# Side-chain changes in a nanobody against FtsK

The target was the cell division protein FtsK from Bacillaceae, possibly a single domain of it. Nothing here was measured experimentally; all structures and binding effects are computational predictions.

Target sequence: MLSWIELSEKETEKYYEEAKQCVIAMQAASVTMIQRRFRIGYRSAKMIIDRLEKNGVISPYNGKDPRKVLIKE

Starting nanobody: QVQLQESGGGLVQPGGSLRLSCAASGGTSSTYFMSWVRQAPGEGREWVSSISDDGSDTFYADSVKGRFTIARDNVKNTLYLLMDSLKSDDTAVYYCAKLDYDPYQPFKKHWGQGTQVTVSS

Backbone model:
């Protein structure tokens, strides 16, 4: 069976670039936004958000404030 | 066809307050964000604040955080921007925007006509 890691990597590869465009246009990023846009599970959406953070598109999560989008529209 | 109509702009003294409204109509999208974006004379557009369709997520530019509050009324289909502690730097035309991001559909952005906010010294 496909592990949750393998599924998450597959869905991240598939949706990352469109997710980046959406986040920049919205100037907003959350796991829920990604889940609703692509109709994907939490783990896949979280992996996309984590990659956006690693690539400098959004700020690190500090545990309470919403993430900032670091690339202007 | 989505239509957005802003109102509530005007002339105010520094330290004053205003409430902007944006009435939305015509849309059928189930997943969207609404935003306030402003443009000062001779400058590009600056994102101010966003809110999710259900109101659960709110976002603010650093320049307005703590002074501005975004809110929505789902019954009236109206977006608000409550602006407190206004400064001359807040002088701009304020636009309402709706950003539709439904699954399996093209990404769509809609703009209002804008409302002028002027903070006089």
């Amino acid at each position: 069976m496909l592990s949750w890691i393998e599924l998450s990597e597959k869905e991240t590869e598939k949706y990352y670039e469109e997710a980046k465009q959406c986040v920049i246009a919205m100037q907003a990023a959350s796991v829920t936004m990604i889940q609703r846009r692509f109709r994907i599970g939490y783990r896949s959406a979280k992996m996309i958000i984590d990659r956006l953070e690693k690539n400098g598109v959004i700020s690190p999560y500090n545990g309470k404030d919403p993430r900032k989008v670091l690339i202007k529209e | 066809q989505v239509q957005l109509q802003e109102s509530g702009g005007g002339l105010v003294q520094p330290g004053g307050s205003l409430r902007l409204s944006c009435a939305a109509s015509g849309g059928t999208s189930s997943t969207y964000f609404m935003s306030w974006v402003r443009q000062a004379p001779g400058e590009g557009r600056e994102w101010v604040s966003s809110i999710s369709d259900d109101g659960s997520d709110t976002f603010y530019a650093d320049s307005v955080k703590g002074r501005f509050t975004i809110a929505r009324d789902n019954v009236k289909n109206t977006l608000y921007l409550l602006m407190d502690s206004l400064k001359s730097d807040d002088t701009a035309v304020y636009y309402c925007a709706k950003l539709d991001y439904d699954p399996y559909q093209p990404f769509k952005k809609h703009w209002g006509q804008g409302t002028q906010v002027t903070v006089s010294s």

Residues are numbered sequentially along each chain, not by an antibody scheme. In the starting model, the nanobody's Phe33, Leu99, Tyr101 and Phe107 covered a hydrophobic patch formed by target Cys22, Ala25, Met26, Ala28 and Met33. The CDR3 backbone hydrogen-bonded to target Arg37. Around this core, binder Asp53, Asp62, Lys65 and Lys109 formed salt bridges with target Arg36, Lys68, Asp65 and Glu73, respectively. This design served as the first lead.

1. S35F+F107Y gave far lower predicted affinity, so the starting design stayed. In CDR1, Ser35 had only grazed target Met26, while Phe107 in CDR3 had rested on target Cys22. The mutant could not be placed reliably, leaving it unclear whether the added bulk or the new hydroxyl was responsible.

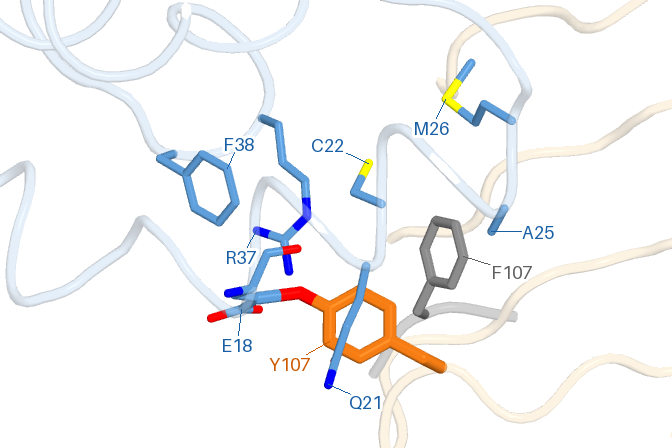
F107Y, with the old side chain in gray, the new one in orange and target residues, including Cys22, Met26 and Arg37, in blue. In every panel, a dashed line is a polar contact in that particular model; the text goes by what most predictions agree on, which may be fewer bonds.

2. With S50G+F107L, the modelled interface improved greatly, and this mutant became the current lead. Gly50 in CDR2 gave up the serine's hydrogen bond to the target's Met26 backbone. Leu107 kept the contact with target Cys22 and also reached target Arg37. A flexible aliphatic side chain may fit there better than a ring, though neither mutation was tested alone.

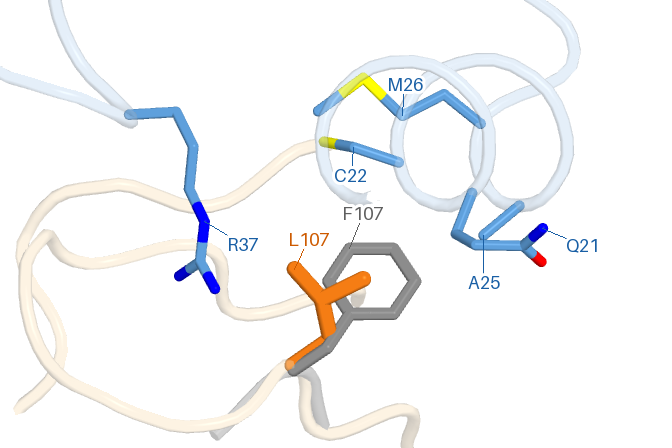
F107L beside target Gln21, Cys22, Ala25, Met26 and Arg37.

3. L99F+D102S left predicted affinity essentially unchanged and was not kept. In CDR3, Phe99 covered target Ala25 and Met26 as leucine had. Ser102 preserved the hydrogen bond to target Arg37, which came from the binder's backbone and so probably depended little on the side chain.

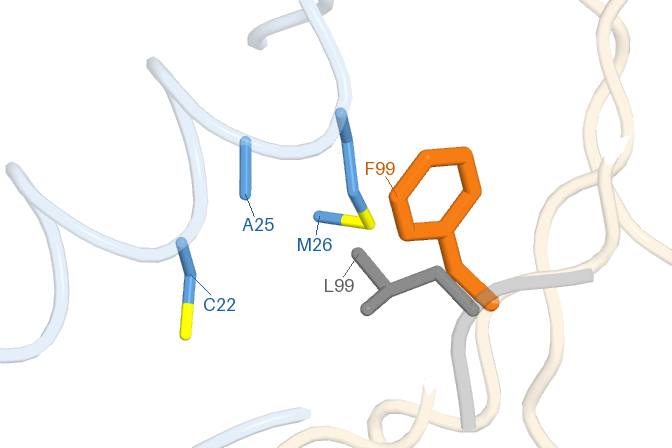
L99F beside target Cys22, Ala25 and Met26.

4. D54A+L107Q made the modelled interface deteriorate sharply. Alanine removed the CDR2 carboxylate that had paired with target Arg36, and glutamine put a polar amide where leucine had lain against target Cys22 and Arg37. Either loss could have mattered, but no dependable binding arrangement emerged.

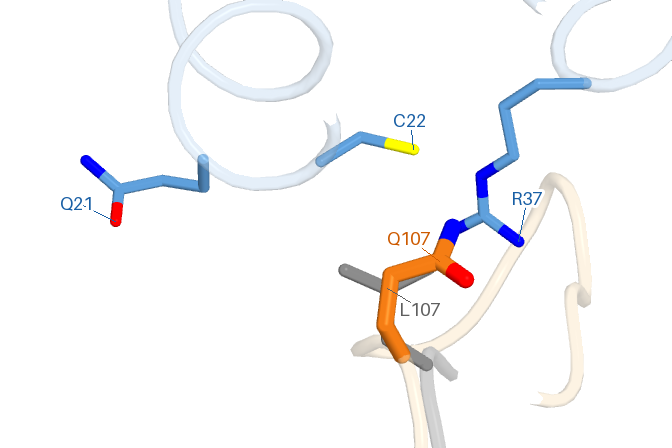
L107Q, overlaid on the current lead's pose, with target Gln21, Cys22 and Arg37.

5. For Y101L+K108R, predicted affinity was higher, and both CDR3 mutations were carried forward. Leu101 retained the tyrosine's packing against target Met26, Met33 and Arg37 and added Cys22, although its backbone hydrogen bond to Arg37 was lost. Binder Ser52 and Asp53 also settled against target Met33. Position 108 made no lasting contact before or after, so leucine seemed the likelier contributor.

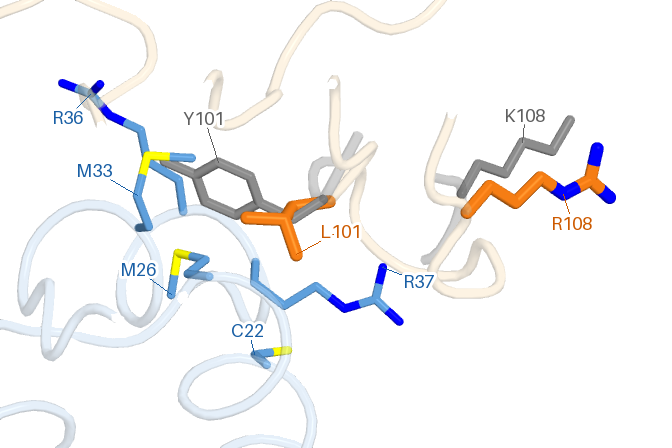
Y101L+K108R with target Cys22, Met26, Met33, Arg36 and Arg37.

6. S52L+K109Y lowered predicted affinity steeply. Tyr109 in CDR3 kept a hydrogen bond to the target's Ala25 backbone but could not replace the salt bridge to target Glu73. In CDR2, the larger Leu52 touched target Thr32 and Met33, while binder Phe33 and Asp53 lost their contact with that methionine. Lost charge and crowding were both plausible causes.

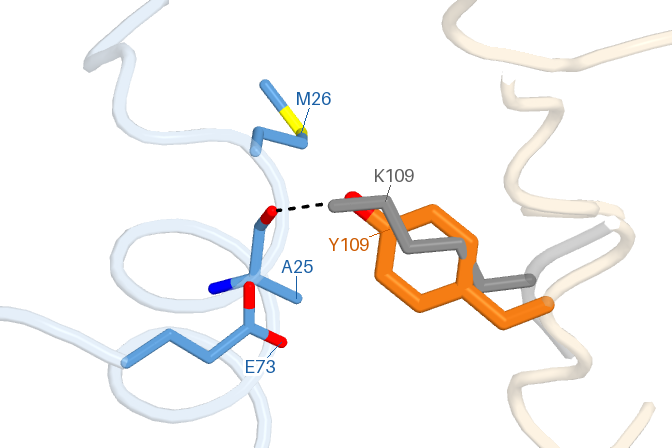
K109Y beside target Ala25, Met26 and Glu73.

7. After Y32L+P106Q, the modelled interface deteriorated severely. Tyr32 in CDR1 had brushed target Met33, whereas Leu32 leaned on target Arg37. Gln106 in CDR3 lost the proline's faint contact with that arginine. These small changes hardly explained the result, though removing proline may have loosened the loop.

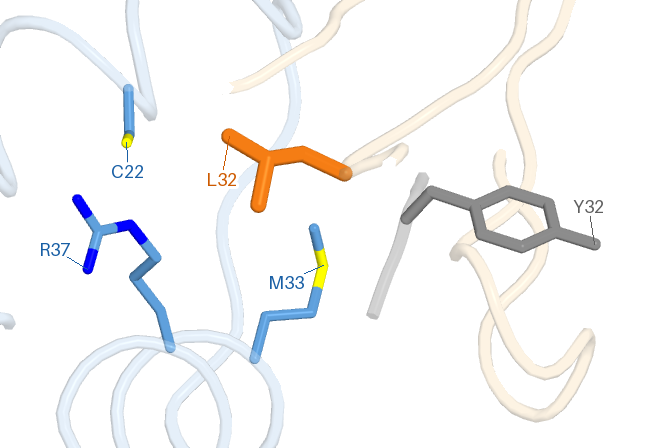
Y32L with target Cys22, Met33 and Arg37.

8. F33I+P103F had much lower predicted affinity. Phe33 in CDR1 had spanned target Met26, Ala28 and Met33, and Pro103 in CDR3 had lain against target Arg37 and Arg39. The mutant's placement was too uncertain to interpret, but it lacked both a flat packing surface at 33 and a backbone restraint at 103.

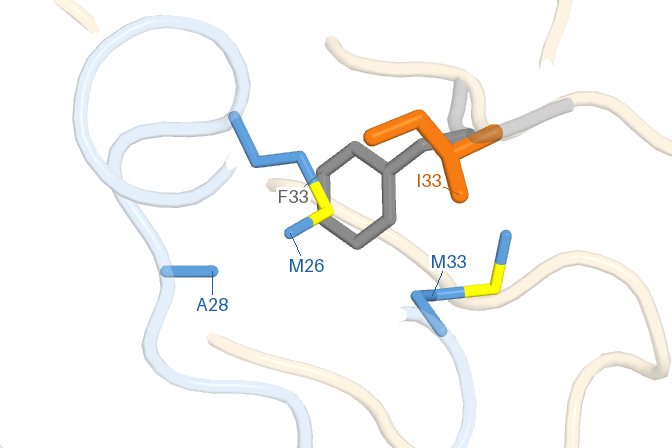
F33I, overlaid on the current lead's pose, with target Met26, Ala28 and Met33.

9. With F33Y+D102P, the modelled interface deteriorated. Tyr33 gained a hydrogen bond to the target's Met26 backbone but left target Met33, while Pro102 kept the backbone bond to target Arg37. Binder Asp54 lost its salt bridge to target Arg36, suggesting that the new bond did not repay the disturbance nearby.

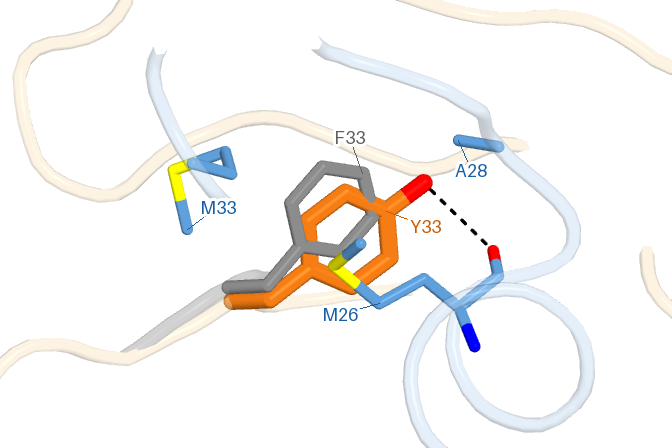
F33Y beside target Met26, Ala28 and Met33.

10. T58F+L101D brought a large drop in predicted affinity. Asp101 formed a salt bridge with target Arg37 but abandoned the leucine's contacts with target Cys22, Met26 and Met33. Phe58 in CDR2 lost the threonine's marginal contact with target Pro66. A charge pair was probably a poor exchange for covering the hydrophobic patch.

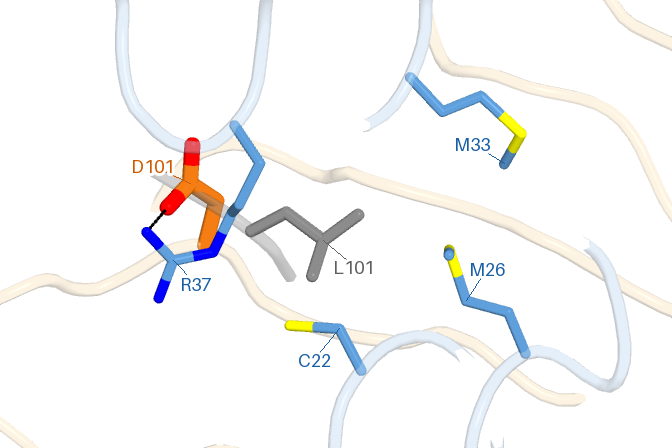
L101D with target Cys22, Met26, Met33 and Arg37.

11. T31S+F33L caused the modelled interface to deteriorate greatly. Thr31 in CDR1 had only skimmed target Met33 and Arg36, whereas Phe33 had sat on the hydrophobic patch. Loss of the ring was therefore the stronger suspect, although the mutant yielded no trustworthy structure of the complex.

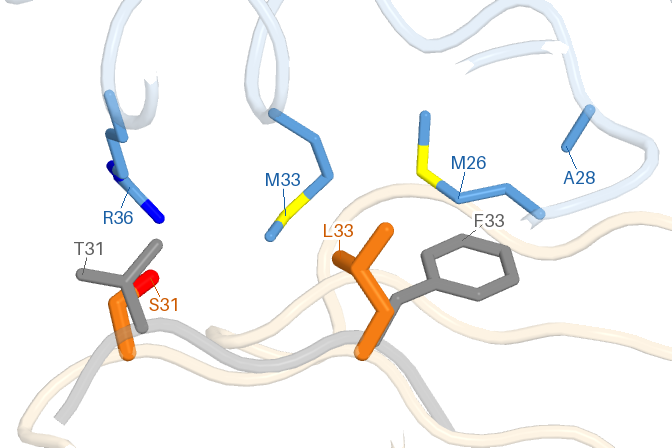
T31S+F33L, overlaid on the current lead's pose, with target Met26, Ala28, Met33 and Arg36.

12. For D53T+Y104L, predicted affinity was far lower. Asp53 in CDR2 had touched target Met33 and paired with target Arg36, and Tyr104 in CDR3 had lain against target Arg39. Neither replacement held a steady contact. Carboxylates and aromatic rings are both good partners for arginine, which may explain the cost.

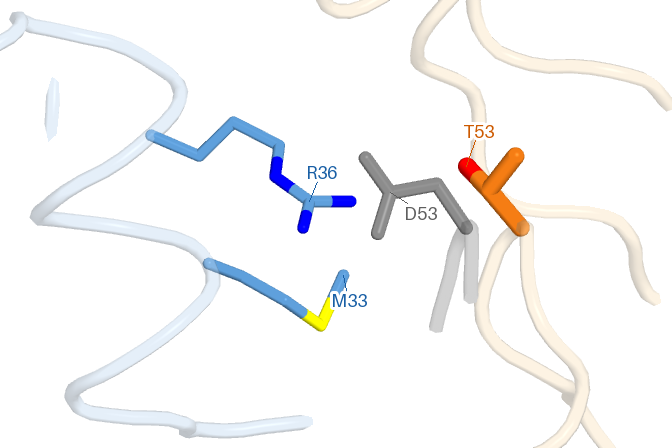
D53T beside target Met33 and Arg36.

13. Y32W+D54Q led to a major deterioration of the modelled interface. Trp32 found no stable contact despite its size, and neutral Gln54 merely grazed target Arg36, where aspartate had made a salt bridge. As in mutant 4, the result was consistent with a preference for negative charge near this arginine.

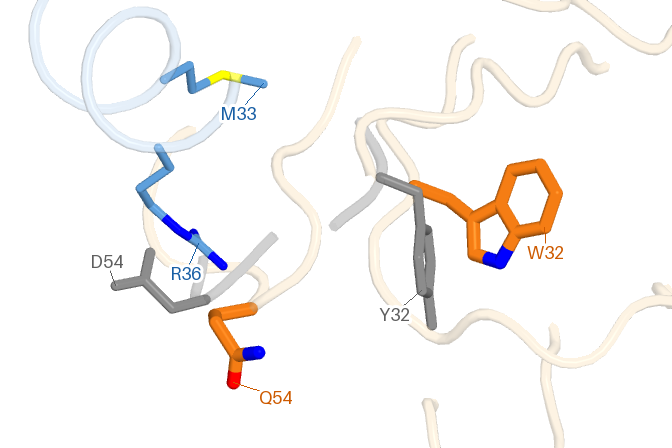
Y32W+D54Q with target Met33 and Arg36.

14. D57E+K109R gave higher predicted affinity and became the current lead. Arg109 kept the lysine's bonds to target Glu73 and the Ala25 backbone, and also packed against that alanine. Glu57 in CDR2 still hydrogen-bonded to target Ser30, but no longer to target Thr32. The arginine's extra packing may have helped, but the contacts were a mixed guide: binder Thr31 regained target Arg36, while several contacts with target Met33 disappeared.

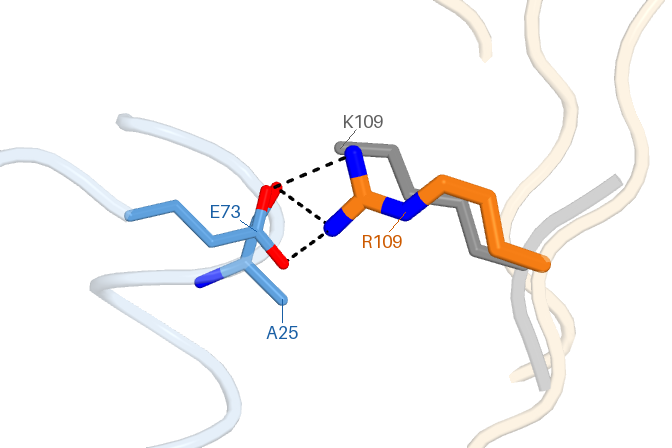
K109R beside target Ala25 and Glu73.

15. With F33H+P103N, the modelled interface deteriorated drastically. Polar side chains replaced Phe33, which had covered target Met26 and Ala28, and Pro103, which had touched target Arg39. The nanobody found no convincing position, as when both sites were changed in mutant 8.

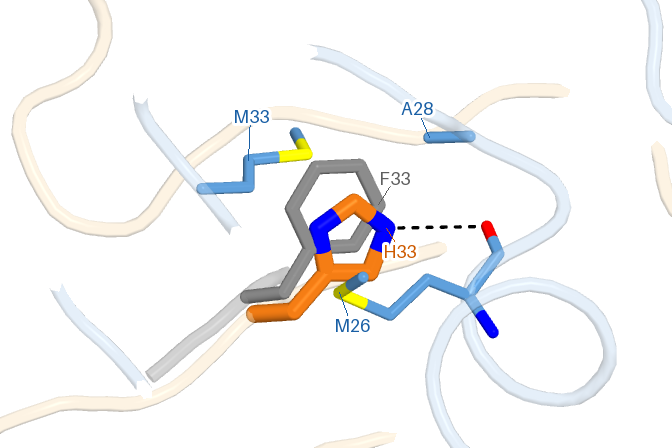
F33H with target Met26, Ala28 and Met33.

16. F33Y+E57D lowered predicted affinity. Tyr33 again hydrogen-bonded to the target's Met26 backbone, this time losing target Ala28. The shorter Asp57 scarcely reached target Ser30. Because aspartate had bonded there in an earlier lead, length alone seemed an unlikely explanation, and the tyrosine may have shifted the fit.

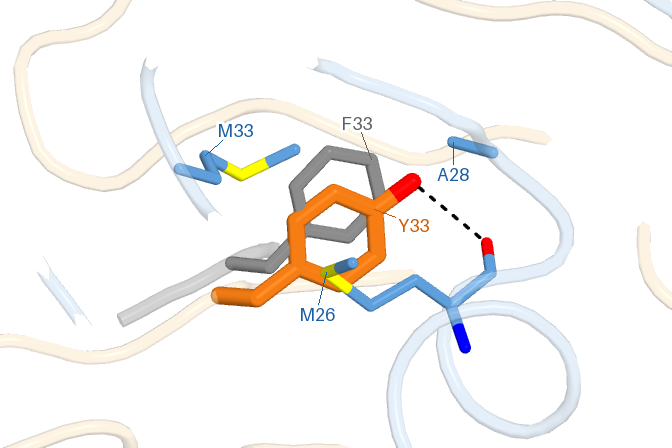
F33Y shown with target Met26, Ala28 and Met33.

17. T31R+F33H resulted in much lower predicted affinity. Thr31 had rested against target Arg36, so Arg31 brought positive charges close together. His33 held on to target Met26 but not Ala28. Repulsion and poorer hydrophobic coverage may both have contributed.

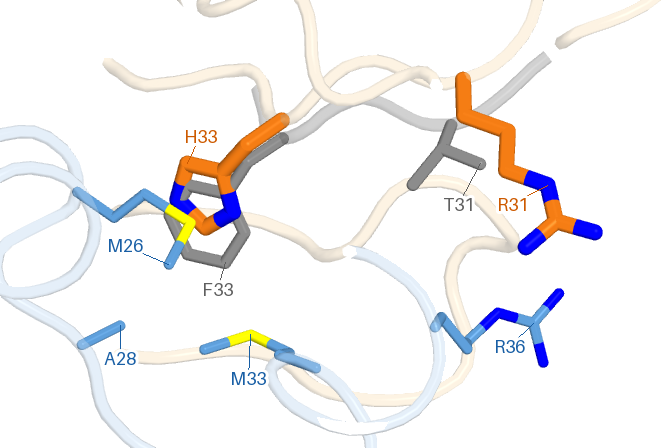
T31R+F33H with target Met26, Ala28, Met33 and Arg36.

The best design overall was mutant 14, carrying S50G+D57E+Y101L+F107L+K108R+K109R. Its predicted affinity was far higher than that of the starting design, and its interface was modelled with confidence.

Final nanobody: QVQLQESGGGLVQPGGSLRLSCAASGGTSSTYFMSWVRQAPGEGREWVSGISDDGSETFYADSVKGRFTIARDNVKNTLYLLMDSLKSDDTAVYYCAKLDLDPYQPLRRHWGQGTQVTVSS

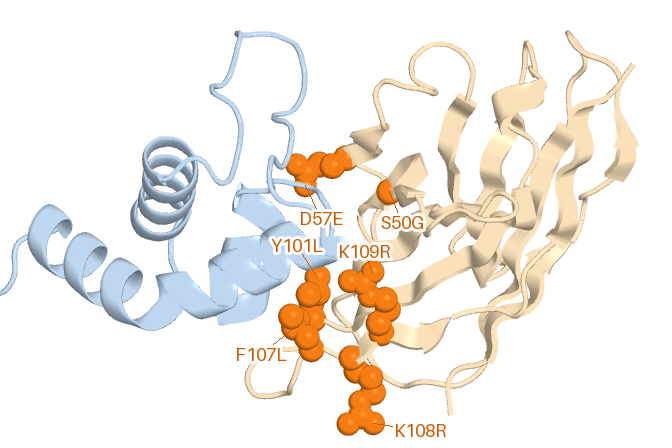
The final complex, with the target in pale blue, the nanobody in pale orange and side chains that differ from the start as orange spheres.

Because mutations came in pairs, preferences at single positions remain inferences. Over the target's hydrophobic patch around Met26, the predictions favored phenylalanine at binder position 33 and leucine at 101 and 107, with leucine or phenylalanine at 99. Leu101's packing varied between models, however, and only its backbone bond to target Arg37 appeared in the final one.

Around that patch, the predictions favored binder Asp53 and Asp54 near target Arg36, binder Glu57 at target Ser30, and a positive side chain at 109, arginine in the best design, facing target Glu73. They also favored keeping the CDR3 backbone against target Arg37, with binder Pro103 and Tyr104 on target Arg39. They argued against replacing the binder's Phe33, putting polar groups at 101 or 107, removing the charge at 53, 54 or 109, or placing a positive charge beside target Arg36.